The target is a DUF721 domain-containing protein from the Bacteroidota/Chlorobiota group.

Target sequence: MKTVSEKNRMNKTVNLRDEINDFMKHIGMDDKMQEIKILNVWEECVGETISKFSTPVRIQKNKLYVKAENPVWRYELANQKEEIIKLLNKNLNKKLIKEIVFI

Starting binder: SEAEKRQKIRDTKKFMRSQEEVIRELKEDKRELKRLKKEAKKSGGSKEEIEEIEEEIEEVKREIKIFKQALKMLRHLLKMIRKMQ

Folding the sequences together gives this model.
Amino acid sequence: MKTVSEKNRMNKTVNLRDEINDFMKHIGMDDKMQEIKILNVWEECVGETISKFSTPVRIQKNKLYVKAENPVWRYELANQKEEIIKLLNKNLNKKLIKEIVFI
Amino acid sequence: SEAEKRQKIRDTKKFMRSQEEVIRELKEDKRELKRLKKEAKKSGGSKEEIEEIEEEIEEVKREIKIFKQALKMLRHLLKMIRKMQ
Repeated sequence: MKTVSEKNRMNKTVNLRDEINDFMKHIGMDDKMQEIKILNVWEECVGETISKFSTPVRIQKNKLYVKAENPVWRYELANQKEEIIKLLNKNLNKKLIKEIVFI
Repeated sequence: SEAEKRQKIRDTKKFMRSQEEVIRELKEDKRELKRLKKEAKKSGGSKEEIEEIEEEIEEVKREIKIFKQALKMLRHLLKMIRKMQ
């Protein structure tokens, strides 16, 4: 009878970060890692419903540009702008975003 | 170009499938560890043996969570590629 200990199970995540980085370089998208991270963090900060109708598209000069699907969501997000900036920077572990611009 | 865009999409989907396979392997590992835990309890295994198996189960759960987060990131990458000109 085989046991799990006899198989010397290894943590499969050890190289995952490097594998993703190498893949991103392979397809010429390594300069997009920051943007992808922000897309993940946006959903965490505003929730699934709001993230479904709003898409961060770029960061430029400490401004996060967000495409909002309609005027109602744009208005609601603008009212919560300061709280969202605080949460975004907290999740990014640095003060990267000073302003959100809705486009 | 459209050809480069389509190639990036194919490559990303292939990479995602390889990560999904790792998740399937981890889920199989979790099931086997749970079976071994039940067997150890039935056969009077030591508290230390059972705790070690439990720790391995928790490690596998953490690995699955990490790979699922990587897949979420890759789905965002895929959306980004599809919007390229």

Every structure and binding outcome here is a computed prediction, with no measurement behind it.

The first mutant combines L26F and K72R. Binder Leu26 rests against target Lys12, and Lys72 forms a salt bridge with target Glu44. In this variant, predicted binding is stronger than in the starting design, so it becomes the parent sequence. Phe26 covers the target's Arg9 as well as Lys12, while Arg72 pairs with both Glu43 and Glu44 and hydrogen-bonds to Asn40. The broader ring and the multi-donor guanidinium could each contribute.

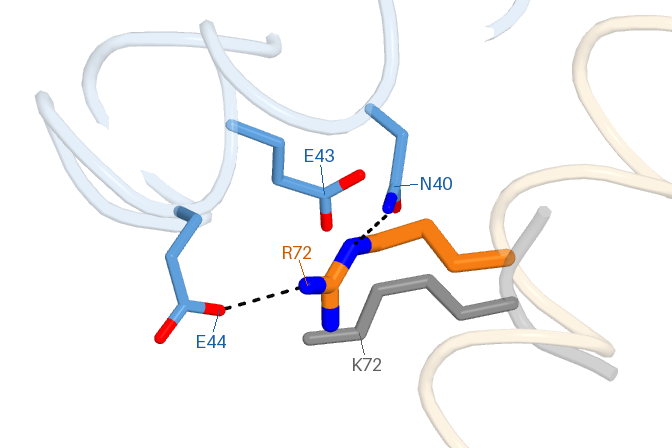
K72R beside target Asn40, Glu43 and Glu44, with the old side chain gray, the new one orange and target residues blue. These views use one predicted model apiece and draw its polar contacts as dashes; some don't hold up in repeat predictions, and the text doesn't count them.

Next come F26Y and E56I. Phe26 lies on target Arg9 and Lys12, and binder Glu56 pairs with Arg9 while sitting near the like-charged Glu6. The model suggests that affinity stays about where it was, and the parent is kept. Tyr26 hydrogen-bonds to the Lys12 backbone and Ile56 only grazes Arg9. Binder Glu59 picks up a salt bridge to that arginine, perhaps offsetting those lost from positions 29 and 56.

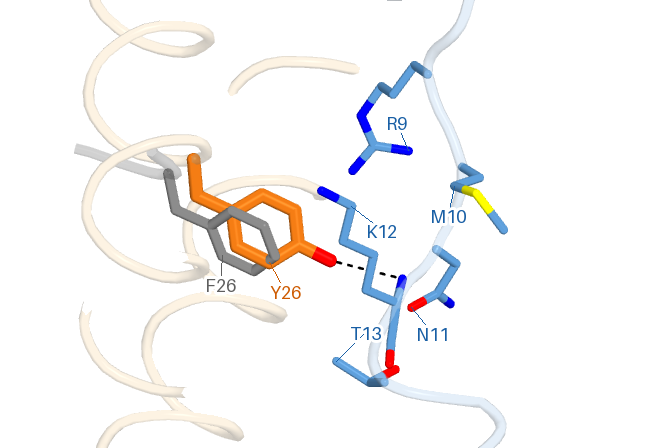
F26Y with target residues Arg9 through Thr13.

K8I and F26W replace binder Lys8, which hydrogen-bonds to the target's Ile27 backbone and touches Met29, and again Phe26. With both in place, the binder is predicted to fall far below the parent sequence. Ile8 touches Ile27 but cannot donate the hydrogen bond, and Trp26 keeps Arg9 without Lys12. Either loss could matter.

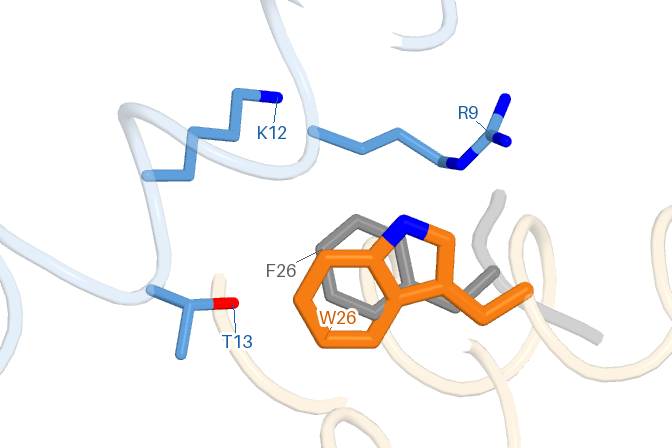
F26W with target Arg9, Lys12 and Thr13.

L36K alters a first-helix leucine that has no steady target contact in the parent. The mutant is predicted to be affinity-neutral and is set aside. Lysine finds no partner either, which probably explains the indifference.

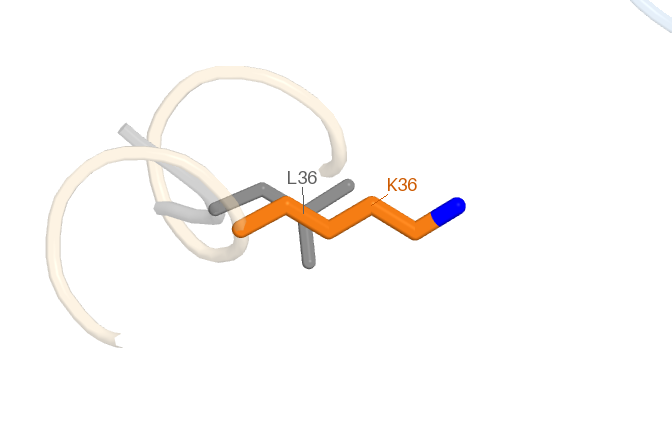
L36K, with no target residue close enough to draw.

E25Y removes the binder's salt bridge to target Lys12. Computed binding is essentially flat, so the parent stands. Tyr25 merely brushes the target's Ser5, Asn8 and Arg9, suggesting that this ion pair is dispensable.

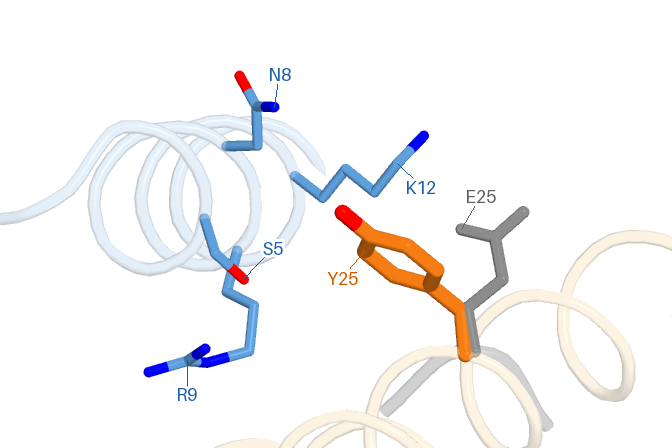
E25Y with target Ser5, Asn8, Arg9 and Lys12.

E56K and R72V take away Glu56's pairing with target Arg9 and Arg72's network with Asn40, Glu43 and Glu44. This variant's modelled binding is weaker than the parent's. Lys56 has no stable contact, Val72 hardly reaches Asn40, and binder Val60 and Glu63 stop packing on Arg9. Charge complementarity is lost in both helical patches of the target at once, so I cannot divide the cost.

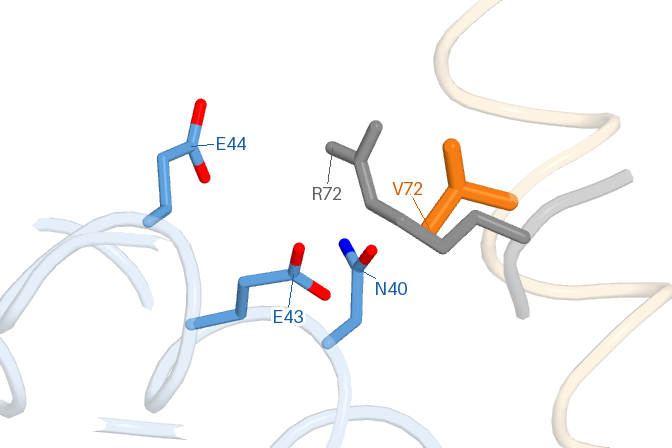
R72V with target Asn40, Glu43 and Glu44.

Q19H and A70F change binder Gln19, which skims target Leu16 and Glu19, and Ala70, which sits against Leu16. The model leaves affinity roughly unchanged, and neither is retained. His19 hydrogen-bonds to the target glutamate and Phe70 extends to Ile20, but binder Phe15 loses Ile20, so one ring may simply substitute for another.

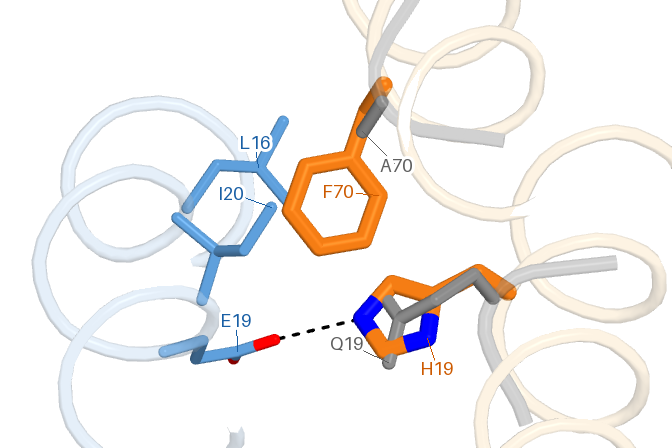
A70F and Q19H with target Leu16, Glu19 and Ile20.

D11N accompanies L77K. Binder Asp11 leans on target Phe23, while Leu77 nestles among Phe23, Met24, Met29 and Ile36. With these changes, the binder is expected to underperform the parent by a wide margin. The model cannot place it confidently, so there are no new contacts to read. I suspect the cost of putting a charge into a hydrophobic cluster, although D11N is not tested separately.

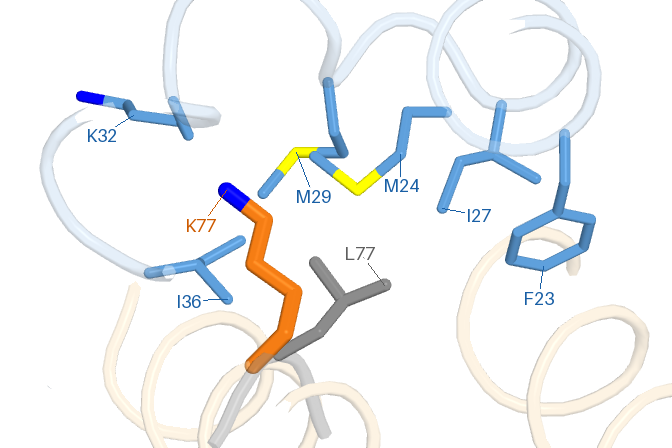
L77K, laid onto the parent's pose, with target Phe23, Met24, Ile27, Met29, Lys32 and Ile36.

E63D and L77I involve the same leucine and binder Glu63, which bridges to target Arg9 and touches Thr13. The prediction classes this mutant as affinity-reducing. The shorter Asp63 hydrogen-bonds to Thr13 but gives up Arg9, and the β-branched Ile77 keeps only Met24 and Ile36. Both preserve the chemistry, so reach and shape probably count too.

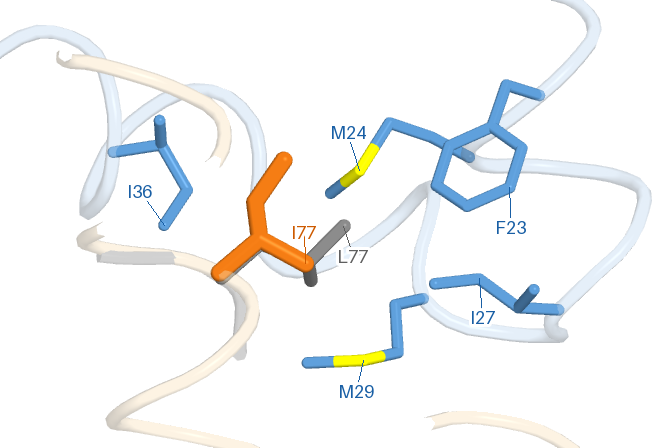
L77I with target Phe23, Met24, Ile27, Met29 and Ile36.

F67A removes a binder ring that spans target Lys12, Thr13 and Leu16. Predicted binding goes down against the parent. Alanine scarcely meets Leu16, and binder Phe26 and Asp29 lose packing on target Lys12 and Arg9, respectively. Bulk here seems to support the surrounding interface.

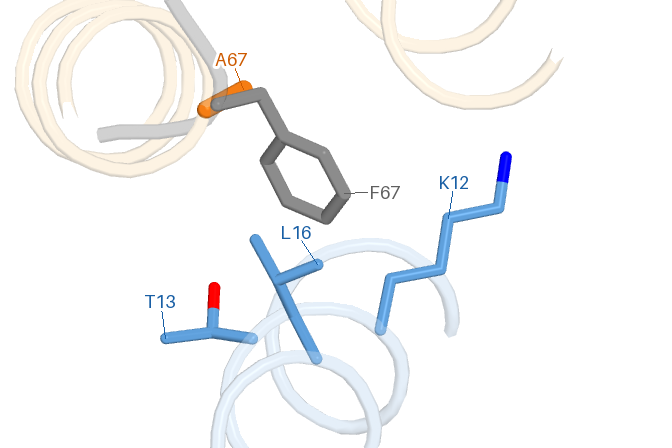
F67A with target Lys12, Thr13 and Leu16.

D29M and E56D alter two binder acids that both pair with target Arg9. In this variant, the computed interaction is weaker than in the parent. The new methionine makes no lasting contact, and Asp56 only grazes target Lys2. Binder Glu63 also loses its bridge to Arg9, and a new one from Glu59 apparently fails to compensate.

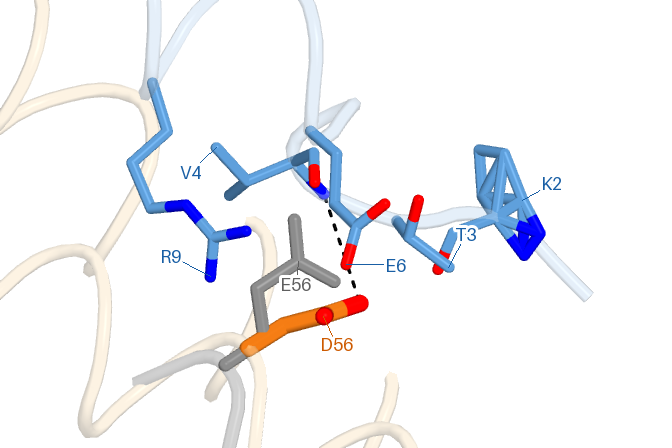
E56D with target Lys2, Thr3, Val4, Glu6 and Arg9.

Q69N shortens a second-helix glutamine that only skims target Asn40 and Glu44. The model suggests higher affinity than before, and this becomes the parent sequence. Asn69 hydrogen-bonds to Asn40, and binder Arg72 now packs against Glu44. The shorter amide probably sits at a better distance, with less flexibility to give up.

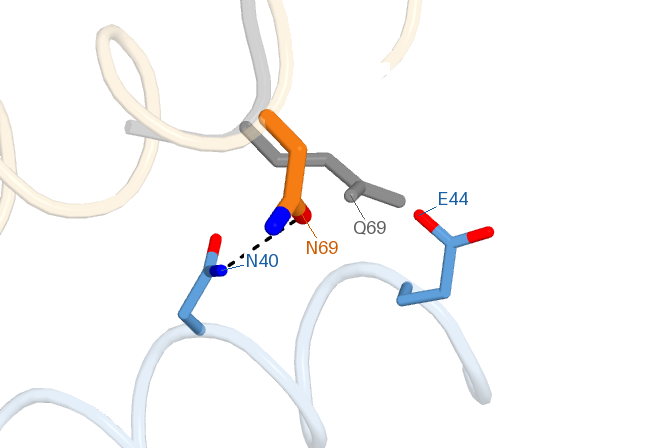
Q69N with target Asn40 and Glu44.

A70V and R72H change the alanine against target Leu16 and the arginine engaging Asn40, Glu43 and Glu44. With them in place, the binder is predicted to underperform the parent. Val70 adds target Ile20, but His72 makes only glancing contacts and Asn69 loses its hydrogen bond. The shorter, largely neutral histidine is the likelier culprit, especially as a bigger residue at 70 was tolerated alongside Q19H.

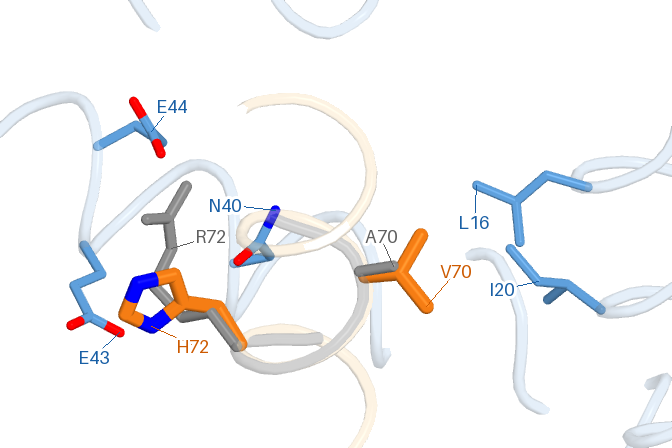
R72H and A70V with target Leu16, Ile20, Asn40, Glu43 and Glu44.

V60A trims a binder valine lying against target Arg9. The mutant comes out affinity-neutral in the model and is not carried forward. Alanine still touches Arg9, so the extra methyl groups seem to add little.

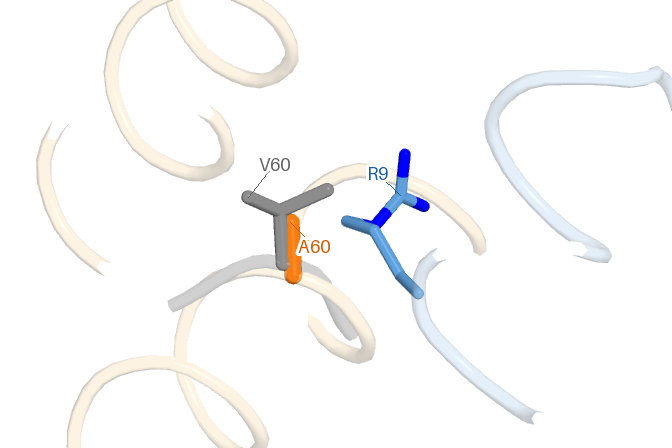
V60A with target Arg9.

F26L and R72K restore the starting residues in place of the ring on target Arg9 and Lys12 and the arginine at Asn40, Glu43 and Glu44. Predicted binding drops sharply. Leu26 touches only Arg9, and Lys72 keeps only its Glu44 salt bridge. This confirms the pair's value in the model without separating the two.

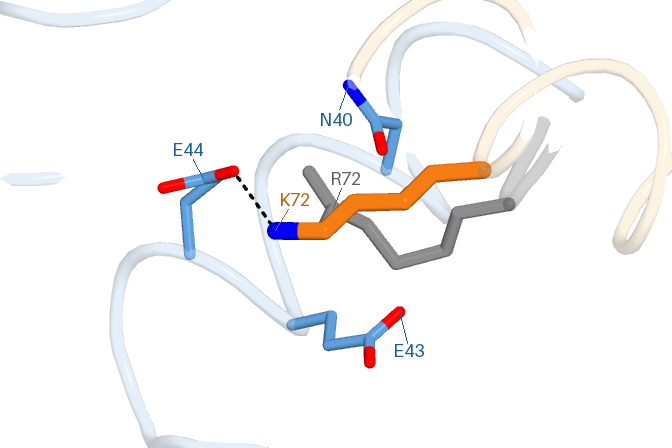
R72K with target Asn40, Glu43 and Glu44.

N69H replaces the binder asparagine that hydrogen-bonds to target Asn40. In this variant, binding is expected to be weaker than in the parent. His69 makes a hydrogen bond to the same residue, so the contacts do not explain the loss.

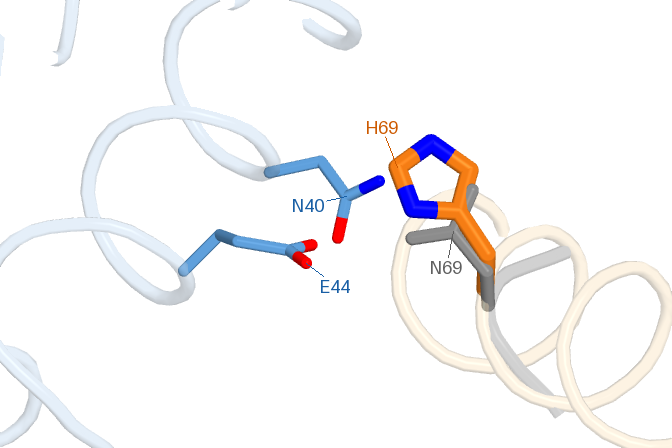
N69H with target Asn40 and Glu44.

E25R and F67L change binder Glu25, which engages target Asn8 and Lys12, and Phe67, on Lys12, Thr13 and Leu16. The model puts affinity about where it was, and the parent is retained. Arg25 has no steady partner, while Leu67 still covers Lys12 and Leu16. Leucine seems to supply enough of the bulk that alanine lacked.

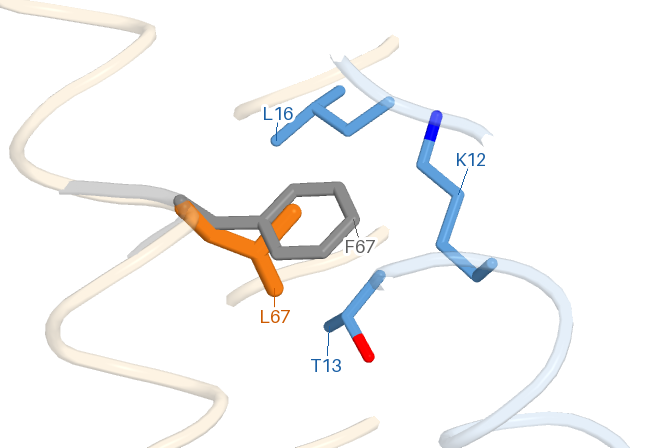
F67L with target Lys12, Thr13 and Leu16.

The best design carries L26F, Q69N and K72R. It has a confidently modelled interface and is predicted to bind far better than the start.

Final binder: SEAEKRQKIRDTKKFMRSQEEVIREFKEDKRELKRLKKEAKKSGGSKEEIEEIEEEIEEVKREIKIFKNALRMLRHLLKMIRKMQ

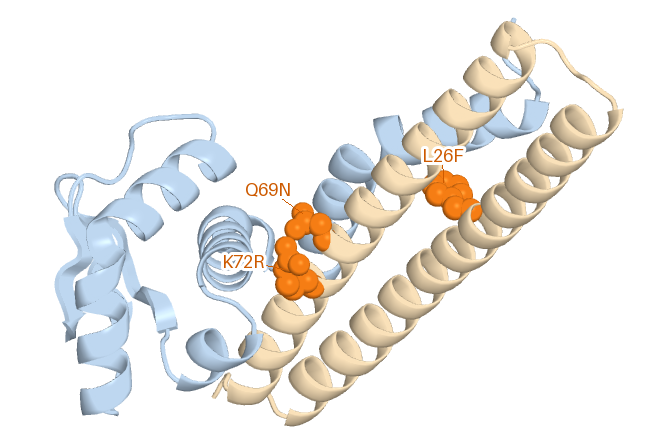
The final complex, with the target pale blue, the binder pale orange and the changed side chains as orange spheres.

The predictions favor a binder with a hydrophobic middle and matched charges on either side. In the middle, binder Phe15, Met73, Leu77 and Met80 cover the target surface formed by Ile20, Phe23, Met24, Met29 and Ile36. Of these, only position 77 is varied, and mutants with lysine or isoleucine there fare worse. Position 67 needs a sizeable hydrophobe against target Lys12 and Leu16, so alanine is best avoided.

Around target Arg9, the model favors acids at binder positions 29, 56 and 63, with phenylalanine or perhaps tyrosine at 26. Mutants that shorten these acids or reverse a charge do worse. At target Asn40, Glu43 and Glu44, it favors arginine at 72 and asparagine at 69, rather than histidine at either. Binder Lys8 is worth keeping for its hydrogen bond to the target backbone, while positions 25, 36 and 60 look more forgiving. The preferences at 8, 26, 29, 56, 63, 72 and 77 rest on paired changes, so each is less certain on its own.